A phenylalanine sits on a loop of our target, just past the end of a helix. Around it lie a tyrosine, a few leucines and several long, charged side chains, and together they make up the site we want to cover. The target is a Mor transcription activator domain-containing protein from Bacteroidota, and its partner is a minibinder of 78 residues.

Here is the target: MATNQTLLNKRNQALFNEYAEMWGKQGMREDLIFEKLSEKYFLCRDTVYRIILKQSKTSKNHEDESGN

And here is the starting binder: MEEFKSAEEAVKELRGLEPEDGGLIAYIANQIIKSKDKEAIKEAIKIVEKAAKEVKDENAKKRYKKLAEKLKKALKAS

The two are predicted to dock like this:
């Protein structure tokens, strides 16, 4: 249980990092990004989207870029 | 492999998963590919092929077979 949750957290972080690379650095279309991540991680598109959304909110909460 | 101390640790975690944990199996197997550790990749192939035999869901079986082929390609490249 605790081990699986740790693995899920690692997976979700890795997935988000790949999304950020594909979108931000490679300029990849989001429909293609979701397809590639869905295939790679054995997750449906909706789950991929939810992970990305949650991770982006967590990143915002931990890394206040401007202080405002 | 950034998330694991070693390829051996990743294989240990992979062994602990059930065939129904496909998303985690896929995640760890892809981390092992990045390691380029031949022995870890060989072990991952065995585990993924066993999972393919054990799952009843035909779509899951196809996904595991595809993952095993990806691992085999990585073994040839390492």
């Amino acid at each position: 249980m605790a081990t699986n949750q740790t693995l899920l957290n690692k997976r979700n972080q890795a997935l988000f990092n790949e999304y950020a690379e594909m979108w931000g650095k490679q300029g990849m279309r989001e429909d293609l990004i979701f397809e590639k991540l869905s295939e790679k991680y054995f997750l449906c598109r909706d789950t991929v989207y939810r992970i990305i959304l949650k991770q982006s909110k967590t990143s915002k909460n931990h890394e206040d870029e401007s202080g405002n | 492999m950034e998330e694991f101390k070693s390829a051996e640790e990743a294989v240990k975690e992979l062994r602990g998963l059930e065939p129904e944990d496909g998303g985690l199996i896929a995640y760890i197997a892809n981390q092992i590919i990045k390691s380029k550790d031949k022995e870890a990749i060989k072990e991952a192939i065995k585990i993924v092929e066993k999972a393919a035999k054990e799952v009843k869901d035909e779509n899951a079986k196809k996904r595991y077979k595809k993952l095993a082929e990806k691992l085999k390609k990585a073994l040839k490249a390492s």

Every structure here is computed, and every statement about binding is inferred from those structures, with nothing measured.

At the start, the binder's second helix lies across the site, its fourth helix meets the target's F42, and residues near its N-terminus reach the target's L7 and K10. Each mutant is made from the best design so far, which we call the template, and is compared with it.

We begin with Y27F, in the binder's second helix, where the tyrosine rests against the target's K10, R11 and Y41. Swapping in phenylalanine is predicted to make a stronger binder. The ring keeps those neighbours and adds the target's A14, while elsewhere the binder's E3 reaches A14 too and its F4 meets the target's K10. Since only a hydroxyl has gone, this niche probably prefers a ring with a nonpolar tip. Y27F goes into the template.

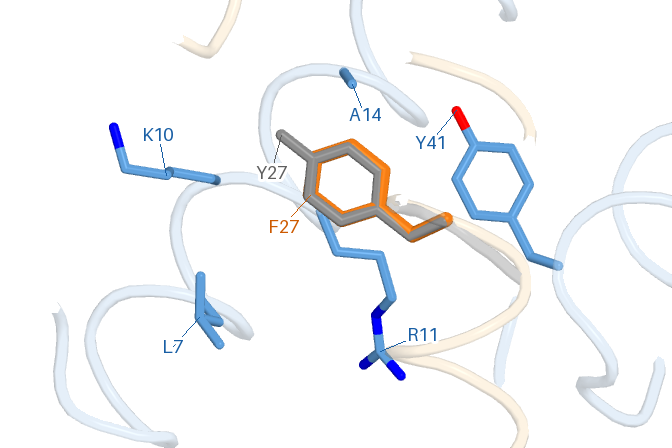
Y27F beside the target's L7, K10, R11, A14 and Y41, with the old side chain in gray, the new one in orange and target residues in blue. The close-ups each come from a single predicted structure, whose polar contacts are dashed; the text goes by what most predictions agree on, which may be fewer bonds.

Now take L17F, in a binder loop, where the leucine only grazes the target's N4 and L7. Introduced into the template, this edit produces a large loss in predicted binding. The mutant cannot be placed reliably on the target, so we have no new contacts to read. Perhaps the ring is too bulky for this edge of the interface. We keep the leucine.

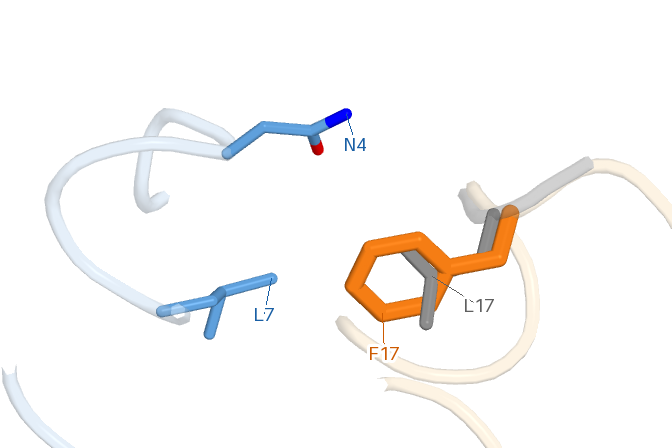
L17F, laid onto the template's pose, with the target's N4 and L7.

K66R changes a lysine in the fourth helix that forms a salt bridge with the target's E39. With the template as the baseline, computed affinity stays about level. Arginine makes the same bridge, which suggests that either positive side chain can do the job. The template keeps its lysine.

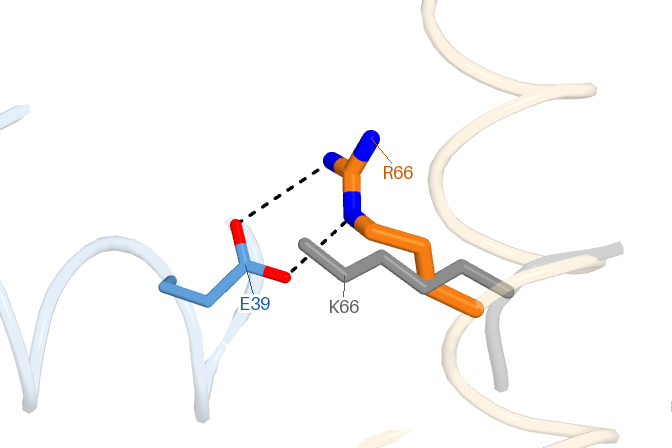
K66R with the target's E39.

Near the binder's N-terminus, F4Q replaces a loop phenylalanine that leans on the target's L7 and K10. Putting glutamine here is expected to leave a much weaker binder, and no trustworthy bound arrangement emerges. A polar amide is presumably a poor substitute for a ring that covers a leucine and the hydrocarbon stem of a lysine. F4 stays.

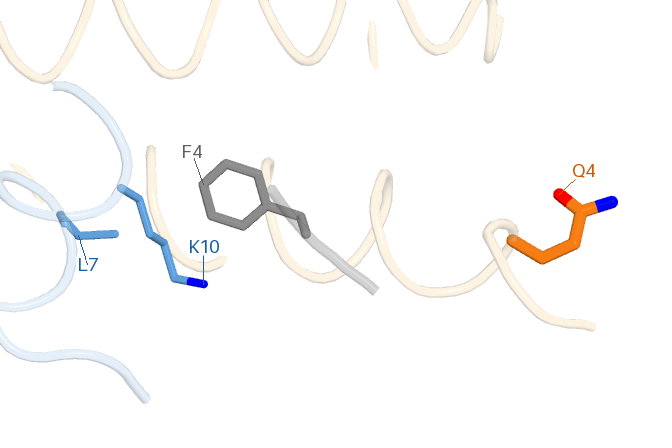
F4Q, superimposed on the template's pose, with the target's L7 and K10.

E13K reverses a charge in the first helix. In the template, this glutamate touches the target's M1, A2 and L7 and forms a hydrogen bond to the backbone of A2. The edit produces a large loss in modelled binding. Lysine still bonds to that backbone, but the packing is gone. The binder's E3 also loses its backbone hydrogen bond to the target's K10 and its contact with A14, and the binder's F4 parts from K10. An added positive charge may sit badly near a target helix that already carries K10 and R11. We keep the glutamate.

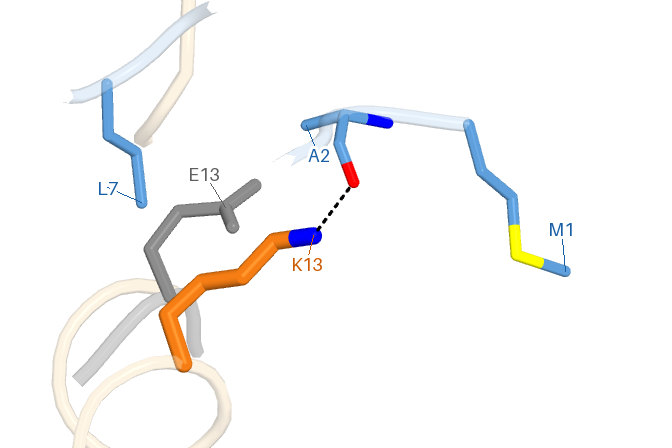
E13K with the target's M1, A2 and L7.

Back in the second helix, A26M lengthens a small side chain that sits against the target's F42. Relative to the template, predicted affinity falls sharply, and the binder's position becomes uncertain. The likely explanation is space: alanine lets the helix come close to the target's ring, and methionine may hold it away. The alanine remains.

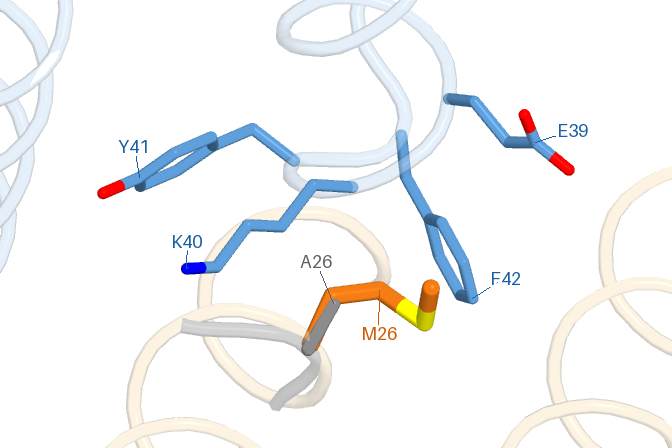
A26M, laid onto the template's pose, with the target's E39, K40, Y41 and F42.

F27M returns us to the binder's ring among the target's K10, R11, A14 and Y41. Swapping in methionine is predicted to weaken the binder greatly, with no dependable complex to inspect. Methionine is nonpolar too, so greasiness alone seems insufficient. Both tyrosine and phenylalanine settle here, which points to a need for a flat, rigid ring, preferably without the hydroxyl. We hold on to F27.

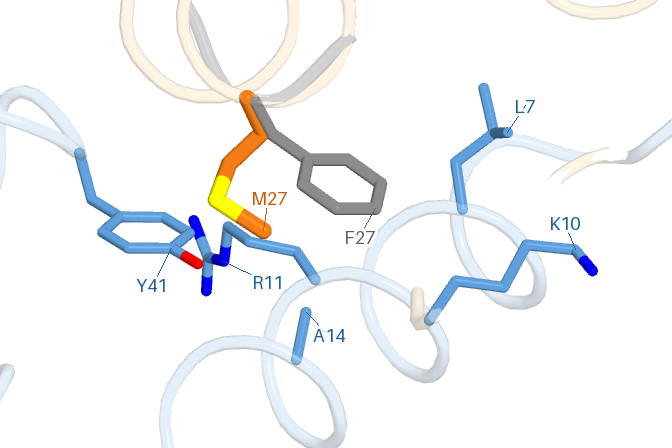
F27M, superimposed on the template's pose, with the target's L7, K10, R11, A14 and Y41.

One turn along the helix, N30D puts a negative charge where asparagine touches the target's K40. Introduced into the template, it produces a large loss in computed binding. The aspartate keeps that contact and even forms a salt bridge with K40, but it also lies near the target's E18. Meanwhile, the binder's K70 comes close to K40, and the binder's E3 and F4 lose their packing against the target's A14 and K10, respectively. Repulsion and lost packing plausibly outweigh the new bridge, so a charge needs judging against all its neighbours. N30 stays.

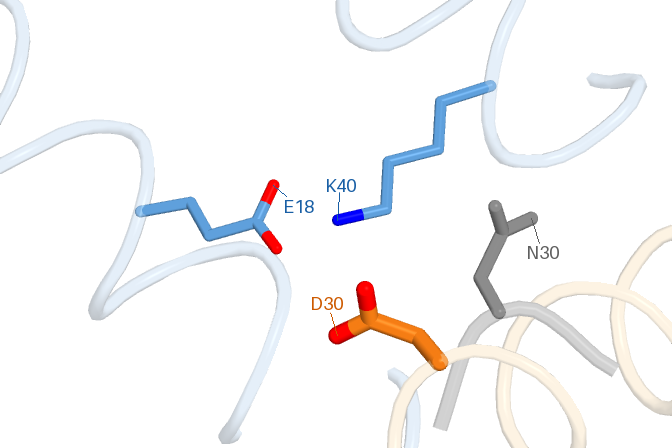
N30D with the target's E18 and K40.

In the fourth helix, A60L enlarges an alanine that has no lasting contact with the target. Against the template, this raises predicted affinity. The leucine reaches the target's F42, joining the binder's A26, R63, Y64 and L67 around that ring. The extra nonpolar cover probably accounts for the gain in this background, and we carry A60L forward.

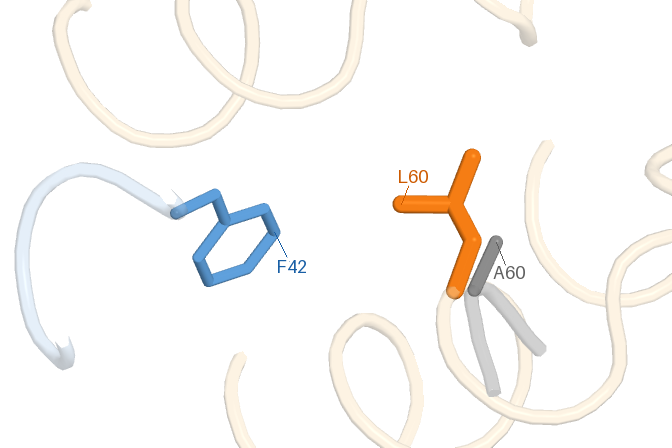
A60L with the target's F42.

V55T alters a loop valine that makes no consistent contact with the target. Swapping in threonine is expected to leave an about equally good binder. The new side chain does not engage the target either, and its similar shape presumably leaves the loop undisturbed. The template is unchanged.

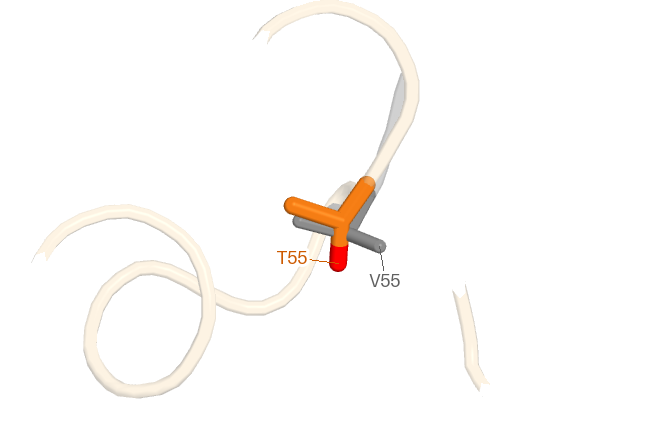
V55T, with no target residue near enough to be drawn.

With L60F, we change the leucine that now touches the target's F42. This edit produces a large loss in predicted binding. The phenylalanine finds no stable contact with the target, the binder's L67 comes away from F42, and the binder's K70 ends up near the like-charged K40 of the target. We might picture the rings stacking, but the larger, stiffer side chain seems to upset the fit of the helix. Leucine stays.

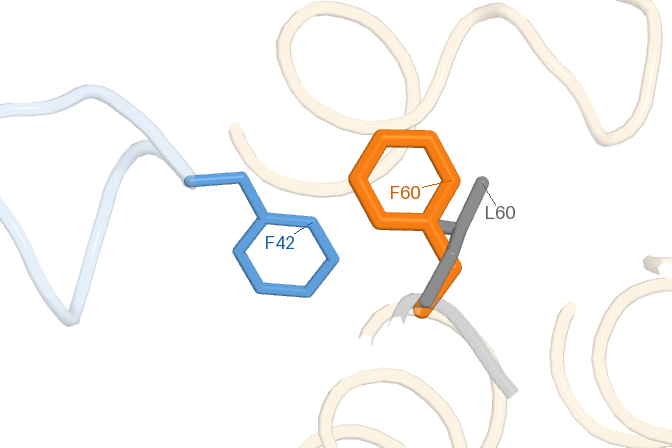
L60F with the target's F42.

G16D adds a side chain in the first helix, where glycine just brushes the target's M1. Modelled affinity remains close to the template's. The aspartate has no regular partner on the target, so the position appears to be peripheral. We leave it as glycine.

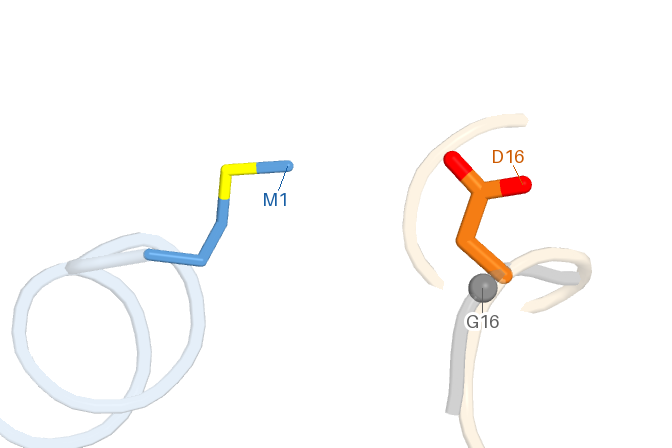
G16D with the target's M1.

G23S also replaces a glycine, this one in the second helix and in faint contact with the target's R11, Y41 and F42. Swapping in serine is predicted to strengthen the binder. It forms hydrogen bonds to the target's R11 and to the backbone of Y41, and it rests against L43. Nearby, the binder's L24 now meets the target's R11, and its A26 meets the target's Y41. Serine seems small enough to fit the gap while offering a hydroxyl to the polar groups lining it. G23S joins the template.

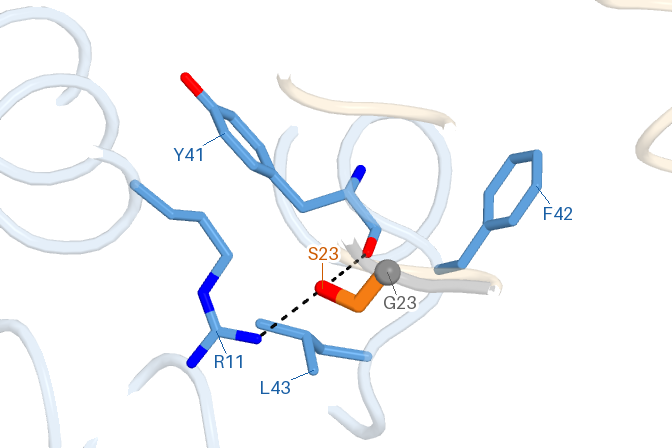
G23S with the target's R11, Y41, F42 and L43.

L17F now comes up on a template that has acquired L60 and S23, with the loop leucine still only skimming the target's N4 and L7. Here the edit produces a loss in computed binding. This time we can see the ring settle against the target's L7, but the binder's E13 loses its own contact with L7, and its E3 and F4 no longer pack against the target's A14 and K10. That fits the earlier suspicion of too much bulk, with the ring gaining its place at its neighbours' expense. L17 is retained.

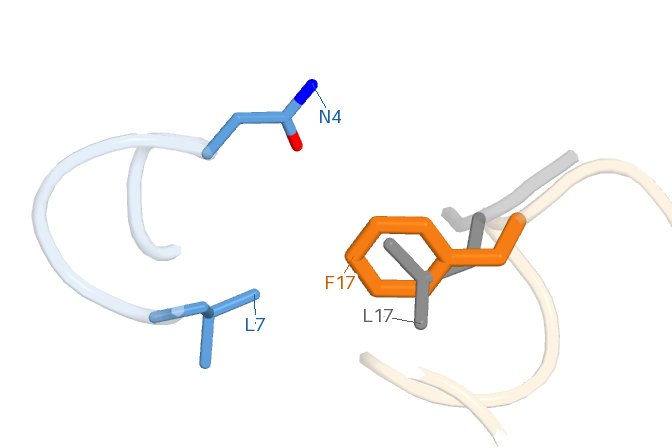
L17F with the target's N4 and L7.

L60A takes the leucine lying against the target's F42 back to alanine. With the current template as the baseline, predicted affinity is about the same. The contact with F42 disappears, so the contacts alone do not explain why leucine helps earlier and matters so little now. Possibly S23, added in between, secures this region well enough to make it dispensable. With no gain from the reversal, the template keeps L60.

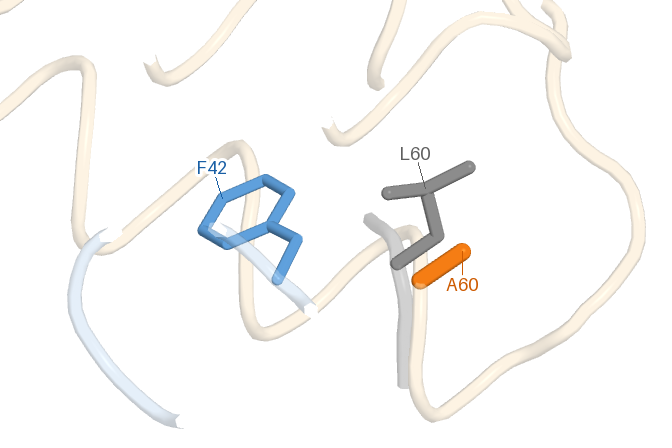
L60A with the target's F42.

R63D reverses the charge of a fourth-helix arginine that also lies against the target's F42. Swapping in aspartate is expected to leave the binder about as good as before. The aspartate still touches F42, suggesting that this contact depends little on charge or length. The arginine stays.

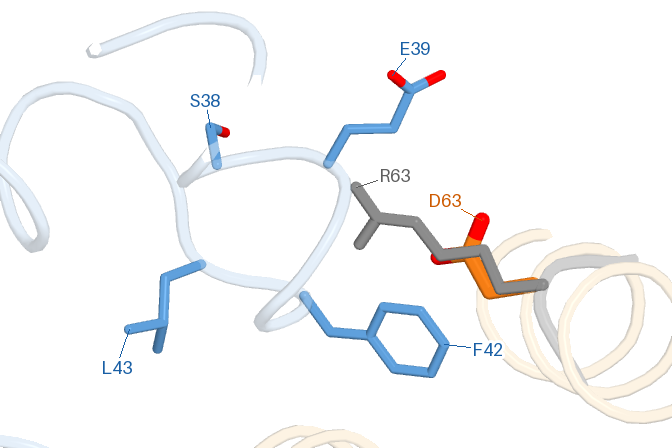
R63D with the target's S38, E39, F42 and L43.

The best design overall therefore carries Y27F, A60L and G23S. Its interface is modelled with confidence, and it is predicted to bind far better than the starting binder.

Here is its sequence: MEEFKSAEEAVKELRGLEPEDGSLIAFIANQIIKSKDKEAIKEAIKIVEKAAKEVKDENLKKRYKKLAEKLKKALKAS

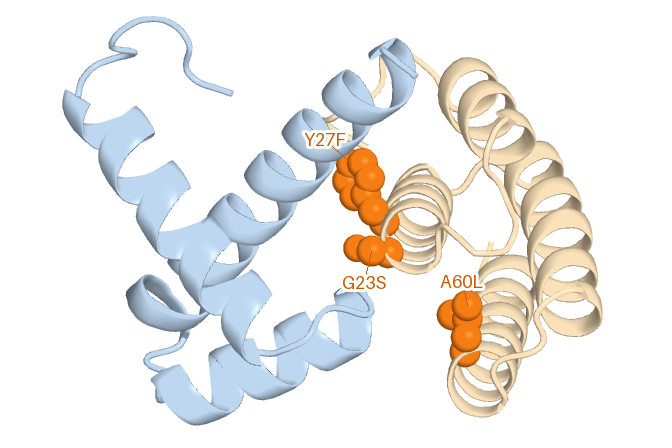
The whole final complex, with the target in pale blue, the binder in pale orange and the side chains that differ from the start as orange spheres.

So what does this target want from a binder? The predictions favor a closely fitting second helix, with a serine at 23 to bond with the target's R11 and Y41 backbone, a small alanine at 26 against its Y41 and F42, and a phenylalanine at 27 among its K10, R11, A14 and Y41. On one side, the binder's F4, E13, L24 and I28 cover the target's L7, with the ring preferred to glutamine at 4 and glutamate to lysine at 13. On the other, the fourth helix gathers around the target's F42, and either lysine or arginine at 66 pairs with its E39. Leucine at binder position 60 can help, though alanine does about as well once S23 is present, and positions 16, 55 and 63 tolerate the edits tried.

The predictions argue against extra bulk in the form of methionine at 26 or phenylalanine at 17 or 60, and against giving up the rings at 4 and 27. They also favor a neutral asparagine over aspartate at 30, where a salt bridge to the target's K40 comes with a like charge close by.